Q: The target is a bacterial MOSC domain-containing protein, with this sequence: MSVMKKVVALFIAEDGEAPMQAVDTVQLESGKGIVGDRYYHDKGTFSEKLAGLPDRELTLIESEKIADFNQTFGFDFSSGDFRRNIVTEGVDLNSLVDQEFSIGAVRLRGIRLCEPCAHLAGVLVPELLPGMVHKAGLRAQILEDGLINISDPIQI

The starting minibinder has this sequence: RKRRLVRRFKRLKRRLRRLLKEAEEGSRDYYFLENRIDNAEYEIKKIKNYEDDDDDEKFFKKAKFLLETIKKQREDVKEKLKNQ

This is the structural model for those sequences.
Amino acid sequence: MSVMKKVVALFIAEDGEAPMQAVDTVQLESGKGIVGDRYYHDKGTFSEKLAGLPDRELTLIESEKIADFNQTFGFDFSSGDFRRNIVTEGVDLNSLVDQEFSIGAVRLRGIRLCEPCAHLAGVLVPELLPGMVHKAGLRAQILEDGLINISDPIQI
Amino acid sequence: RKRRLVRRFKRLKRRLRRLLKEAEEGSRDYYFLENRIDNAEYEIKKIKNYEDDDDDEKFFKKAKFLLETIKKQREDVKEKLKNQ
């Protein structure tokens, strides 16, 4: 039986250095990102490099990819450690590049894959750099304003 | 030690930029190579700013691991583009 496609965790951070905070609901605004998140207010660590680009609005990661990494390399990182906004279950995020999809009532478009970065590898473990290639998530554009809640269904 | 490692990352960055020109703009490989270039730049800055520390061996071991990893990843993409 296939697993239902859904949101299992949500995270935001007030600025680029702040810890990711688990939340139950996020408000999305097309062209801006997630209300309260570091990139919504242009206060992210990489906001100067990403300014004006649509692919900075939000990020997603599969819970399955986190679990597989932990099992393969012997770690117990939590989903918030990877600093993505939306953690999903049951969906192949890589297939959503250049595709529209919905989470709850919110329409999104996949833009490009997130790849492991040396900064996060330095903070967590170096194994991220080889071990999470093409597994570290998806950058998406928000097409319609709305709310996303934990357990919301994802429809492709 | 710092200077040599910085030179190795700079050479790798140049090789990544040359390979980037062979990748189709907007493709998965194109964005991956851009990401690896950014990582090489980040490592150069980190190494240049590194100050003496009790854990010099750990620092340089990690940096060399990242260098070799990115070199391998570049070779993998090069091979992929060559085979179409």

A: All structures and outcomes here are computed predictions, and none is confirmed by experiment.

Q: Is binding to the target diminished in the binder's N39R mutant?

A: Yes, predicted binding is greatly diminished. Asn39, on the binder's second helix, rests against target Cys117 and Ala118 and hydrogen-bonds to the Ala118 backbone. The arginine mutant cannot be placed reliably on the target, so its contacts are unknown; perhaps the long, positive side chain does not fit. The starting design remains the template, the best design so far, on which the next replacement is made.

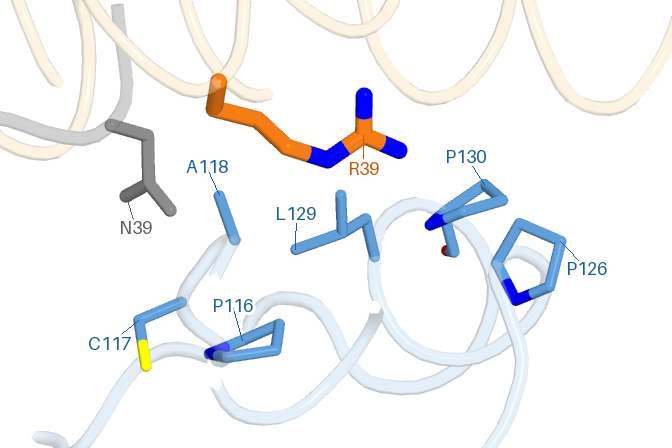
N39R near target Cys117, Ala118 and Leu129, with the old side chain gray, the new one orange and target residues blue. These views use one predicted model apiece and draw its polar contacts as dashes; some don't hold up in repeat predictions, and the text doesn't count them.

Q: What would you expect if N39D were applied to the binder?

A: Expect stronger binding, probably. Asp39 keeps the contacts with target Cys117 and Ala118, including the backbone hydrogen bond. Aspartate is close to asparagine in size, and its negative charge may suit the backbone NH of Ala118, which lies where a target loop enters a helix. N39D joins the template.

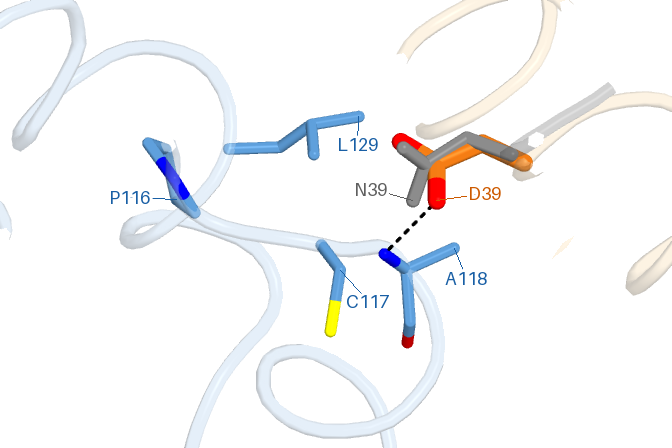
N39D beside target Pro116, Cys117 and Ala118.

Q: Following R28Q, how does the binder compare with the template?

A: It is predicted to bind comparably. Arg28, on the second helix, lies against target Leu113 and His134. Glutamine instead meets target Val97 and Arg112 and hydrogen-bonds to the Leu113 backbone. The exchange seems roughly even, and the template keeps Arg28.

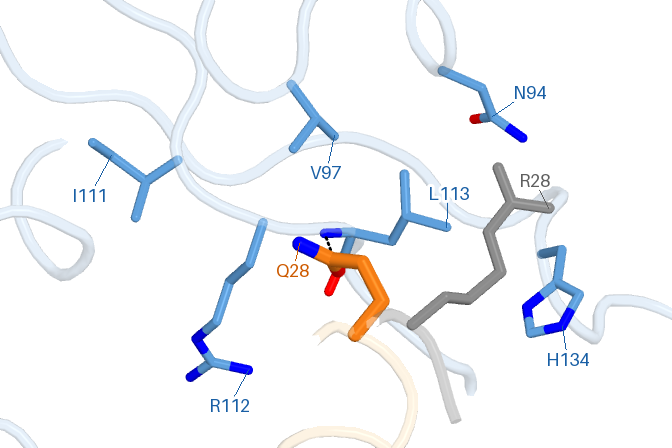
R28Q with target Val97, Arg112, Leu113 and His134.

Q: Is binding diminished in the F65M mutant?

A: Yes, sharply, according to the prediction. Phe65, on the binder's third helix, covers target Pro126 and Pro130, while methionine reaches only Pro126. Binder Tyr42 also loses touch with target Ala118, although binder Lys62 gains a hydrogen bond to the backbone of target Gly122. Aromatic rings often sit well against prolines, and a flexible chain may be a poor substitute. Phe65 stays.

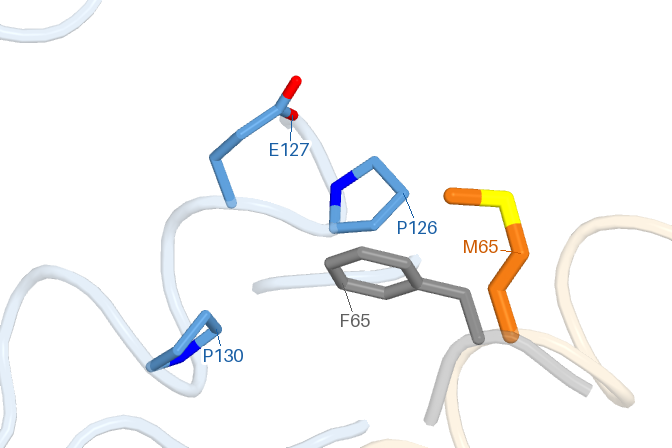
F65M beside target Pro126, Glu127 and Pro130.

Q: What would you expect from E43M?

A: Expect binding to be stronger. Both glutamate and methionine at this second-helix position touch target Ala118, and in the mutant binder Leu66 gains contact with target Pro126. A nonpolar side chain is plausibly a better neighbour for alanine's methyl group than a charged one. E43M is carried forward alongside N39D.

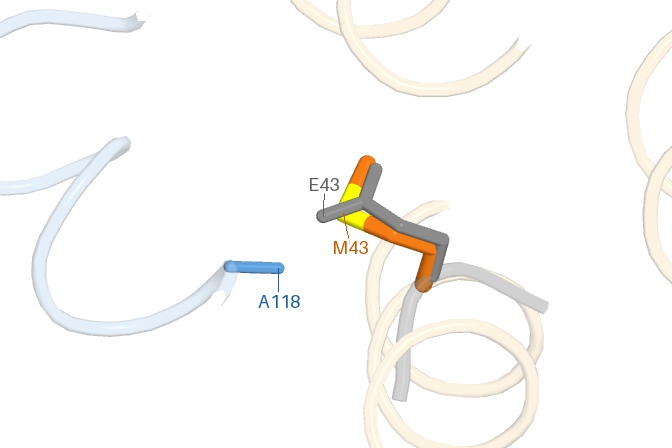
E43M next to target Ala118.

Q: After D38E, how does the binder compare with the template?

A: Its modelled binding is about the same. In the template, Asp38 on the second helix forms a salt bridge with target Lys49, whereas the longer glutamate makes no lasting contact with the target. That suggests the bridge contributes little, as is common for charge pairs exposed to water. The template retains Asp38.

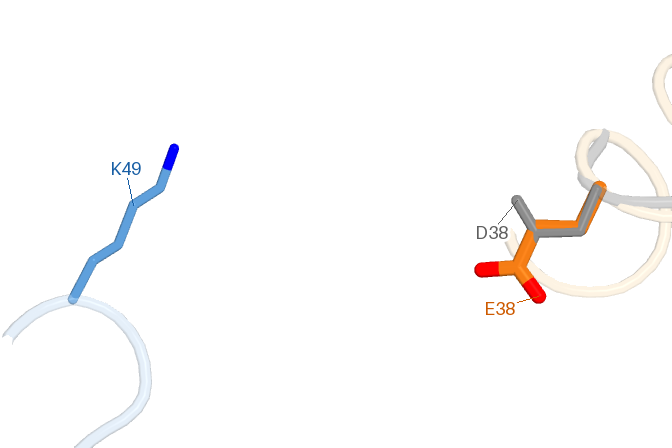
D38E with target Lys49.

Q: Does F65I diminish binding to the target?

A: Yes, computed binding falls a long way. Like methionine, isoleucine keeps target Pro126 but loses Pro130. Hydrogen bonds appear from binder Tyr42 to target His119 and from binder Lys62 to the target's Gly122 backbone, without making up the loss. Hydrophobicity alone seems insufficient: spanning both prolines may take the broad ring of Phe65, which is kept.

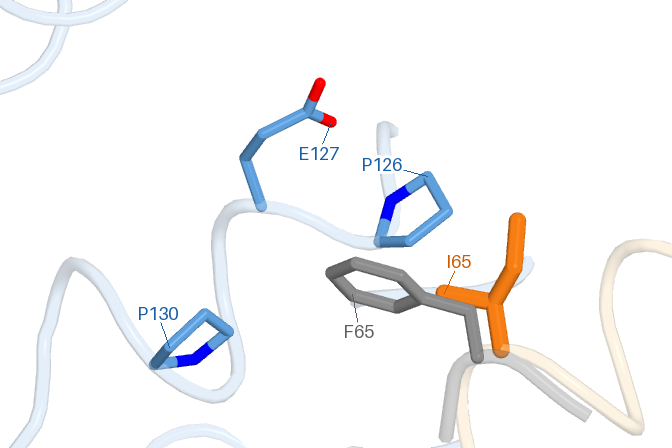
F65I near target Pro126, Glu127 and Pro130.

Q: What would you expect if the binder carried R28T?

A: Expect roughly unchanged binding. The short threonine only grazes target Leu113 and His134, where arginine makes fuller contact. Taken with R28Q, this suggests that the interface depends little on the side chain at position 28. The template is unchanged.

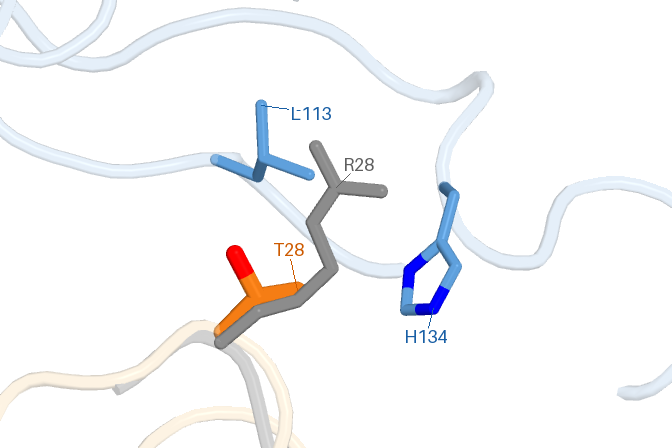
R28T with target Leu113 and His134.

Q: Following T69I, how does binding compare with the template's?

A: The mutant is predicted to bind worse. Thr69, on the third helix, sits against target Leu129 and Pro130, and so does isoleucine. However, binder Phe65 loses its contact with Pro130, while binder Lys62 gains the hydrogen bond to target Gly122. The bulkier side chain may displace the phenylalanine one helical turn away. Thr69 stays.

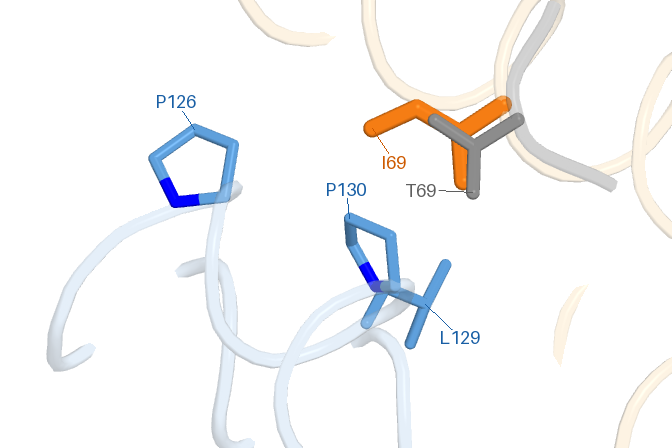
T69I beside target Pro126, Leu129 and Pro130.

Q: Is binding diminished in the F32Y mutant?

A: Yes, the predicted loss is large. Phe32, on the second helix, nestles against target Glu115, Val133 and His134. Tyrosine meets the same residues, so the contacts do not explain the result. One possibility is that the added hydroxyl is shielded from water without finding a partner. The template keeps Phe32.

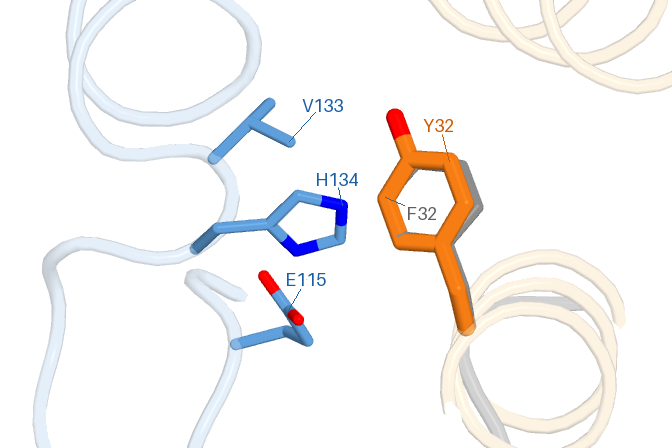
F32Y among target Glu115, Val133 and His134.

Q: What would you expect with D39V?

A: Expect much weaker binding. Valine touches target Ala118 and Leu129 but gives up Cys117 and the hydrogen bond to the Ala118 backbone. Its neighbours shift too: binder Arg36 moves its hydrogen bond from the backbone of target Pro116 to that of Leu129, and binder Asn35 takes over at Pro116. Binder Phe32 and Met43 lose target Glu115 and Ala118, respectively. Removing the polar anchor apparently unsettles the helix's fit, and Asp39 stays.

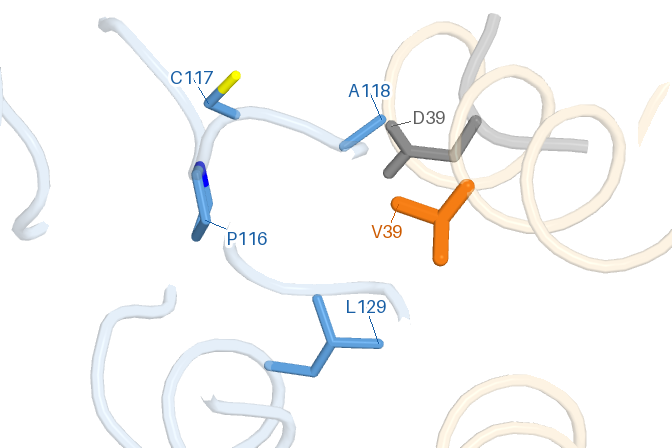
D39V near target Pro116, Cys117, Ala118 and Leu129.

Q: With Y31R, how does the binder compare with the template?

A: It is modelled as binding far worse. Tyr31, on the second helix, lies against target Arg112, a pairing in which an aromatic face can interact favorably with a positive group. Arg31 still reaches Arg112 but brings like charges together, and repulsion is the likely cost. Tyr31 is retained.

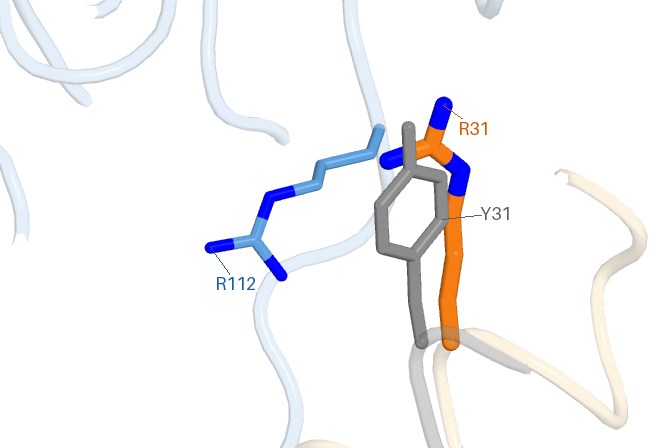
Y31R next to target Arg112.

Q: Is binding diminished by K62R?

A: No, predicted binding is about the same. Lys62, on the third helix, touches target Pro126. Arginine preserves the charge and that contact, and adds a hydrogen bond to the backbone of target Gly122. The extra bond brings no evident gain, perhaps because it merely replaces bonds to water. The template keeps Lys62.

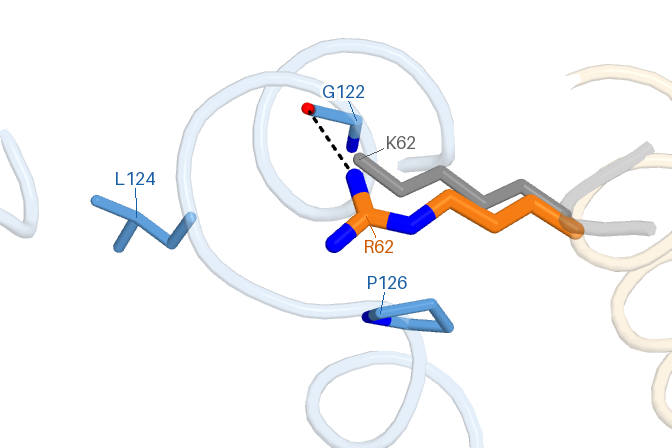
K62R with target Gly122, Leu124 and Pro126.

Q: What would you expect if D39L were applied?

A: Expect far weaker binding, most likely. No dependable bound arrangement emerges for this mutant, so there are no new contacts to interpret. Leucine branches much as aspartate does, but its side chain cannot hydrogen-bond to the backbone of target Ala118, which may account for the loss. Asp39 remains.

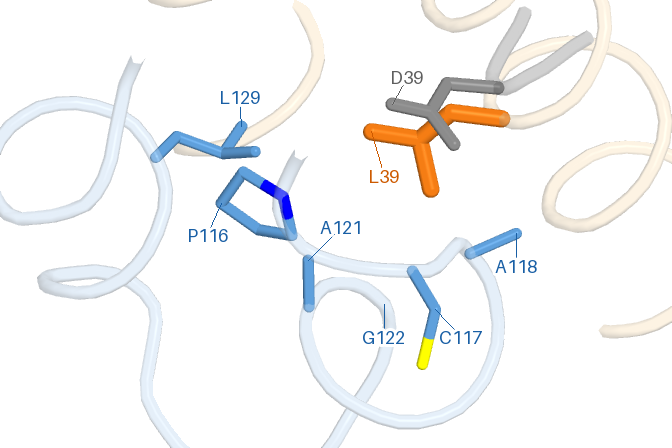
D39L with target Cys117, Ala118, Ala121 and Leu129.

Q: Following D39E, how does the mutant compare with the template?

A: Its computed binding is much worse. Glutamate keeps the charge, the contact with target Cys117 and the hydrogen bond to Ala118, but no longer fits snugly against that alanine. Binder Lys62 and Leu66 both lose target Pro126, though binder Tyr42 gains a hydrogen bond to target His119. The extra methylene may push the binder out of position, implying that length matters as well as charge. The replacement is not kept.

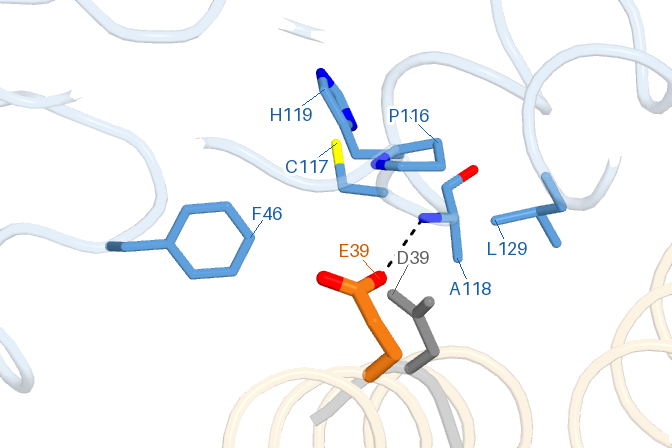
D39E beside target Cys117, Ala118 and His119.

Q: Is binding diminished in the D39M mutant?

A: Yes, it is predicted to drop steeply. Methionine reaches target Ala118, Ala121 and Leu129 but loses Cys117 and the backbone hydrogen bond. Binder Arg36 yields its bond with target Pro116 to binder Asn35, instead touching target Leu129 and forming a salt bridge with Glu115. Binder Phe32 loses target Glu115, and binder Asp38 loses its bridge to target Lys49. As with valine, nonpolar contacts seem unable to stand in for the anchor, so Asp39 stays.

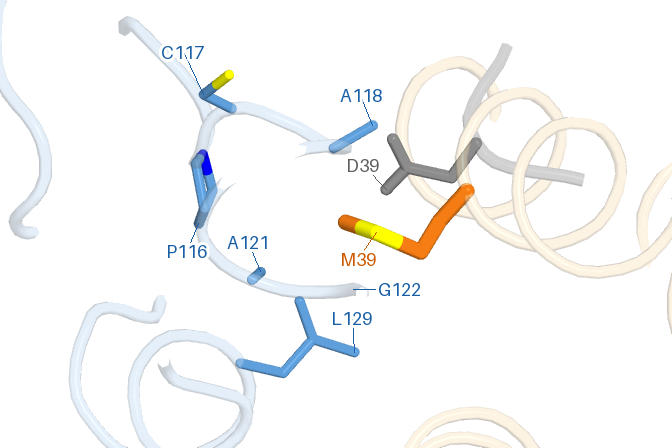
D39M near target Cys117, Ala118, Ala121 and Leu129.

Q: What would you expect from N35Y?

A: Expect stronger binding, probably. Asn35, on the second helix, touches only target Glu115. Tyrosine lies along target Cys114 and Glu115 and hydrogen-bonds to both the Glu115 backbone and target Arg139. Its ring likely fills space that asparagine leaves open while carrying a hydroxyl within reach of polar partners. N35Y enters the template.

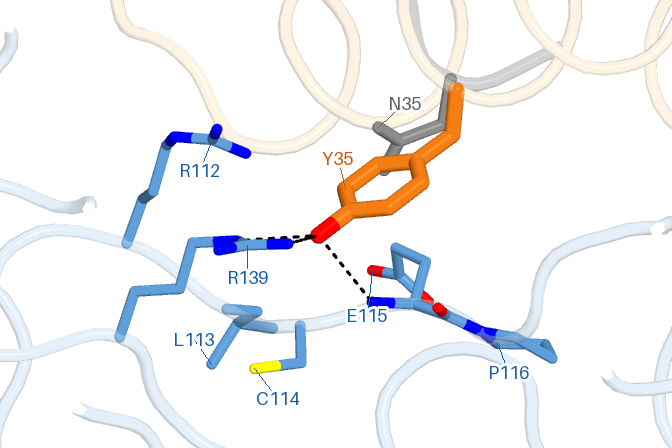
N35Y among target Arg112, Cys114, Glu115 and Arg139.

Q: After D39S, how does the binder compare with this template?

A: It is predicted to bind worse. Serine keeps the contact and backbone hydrogen bond with target Ala118 but loses Cys117, while binder Tyr35 gains a hydrogen bond to target Arg112. The setback is milder than with long or nonpolar residues, suggesting that a small polar side chain does part of aspartate's job while lacking its reach and charge. Asp39 is kept.

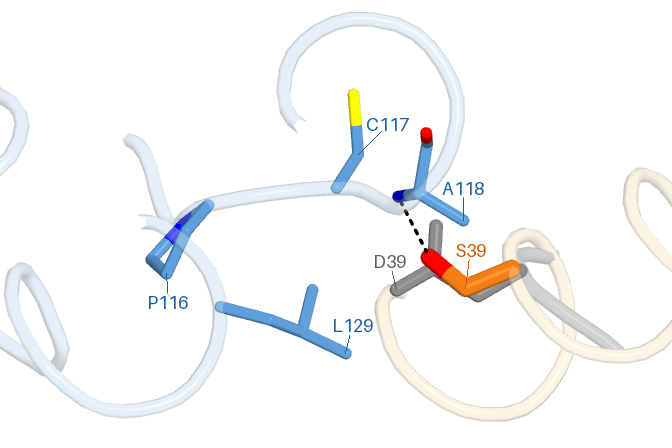
D39S beside target Pro116, Cys117 and Ala118.

Q: Which design comes out best overall?

A: The one carrying N39D, E43M and N35Y. It is predicted to bind far better than the starting design, and its interface is modelled with confidence.

Its sequence is: RKRRLVRRFKRLKRRLRRLLKEAEEGSRDYYFLEYRIDDAEYMIKKIKNYEDDDDDEKFFKKAKFLLETIKKQREDVKEKLKNQ

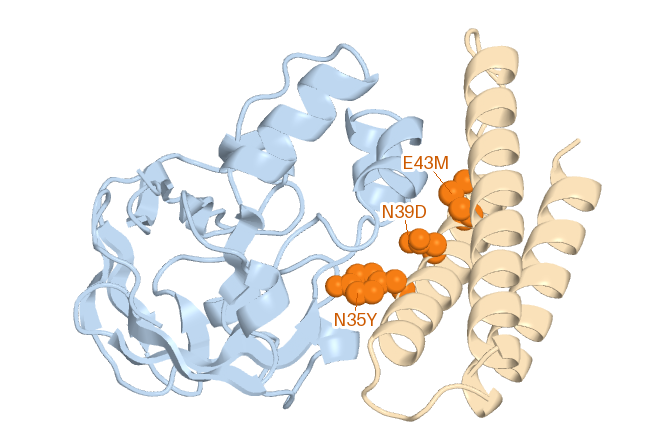
The whole final complex, with the target pale blue, the binder pale orange and the side chains changed by N35Y, N39D and E43M as orange spheres.

Q: What does this target want from a binder?

A: The predictions favor a short polar anchor surrounded by well-fitted aromatic and nonpolar side chains. At binder position 39, aspartate does best, meeting target Cys117 and hydrogen-bonding to the Ala118 backbone. Asparagine and serine fall short of it, and the longer or nonpolar residues tried fare far worse.

Along the same helix, they favor Tyr31 against target Arg112, Phe32 against target Glu115, Val133 and His134, Tyr35 bonding to target Glu115 and Arg139, and methionine over glutamate at position 43 beside target Ala118. On the third helix, they favor Phe65 across target Pro126 and Pro130, with the modestly sized Thr69 nearby. Binder positions 28, 38 and 62 tolerate the replacements tried, and gaining or losing a polar contact there changes predicted binding little.

They argue against a positive charge at position 31, a hydroxyl on the ring at 32, an aliphatic substitute at 65 and the bulkier isoleucine at 69. Even conservative replacements such as F32Y and D39E carry large predicted costs, so at these positions the exact size and shape of a side chain appear to matter as much as its chemical class.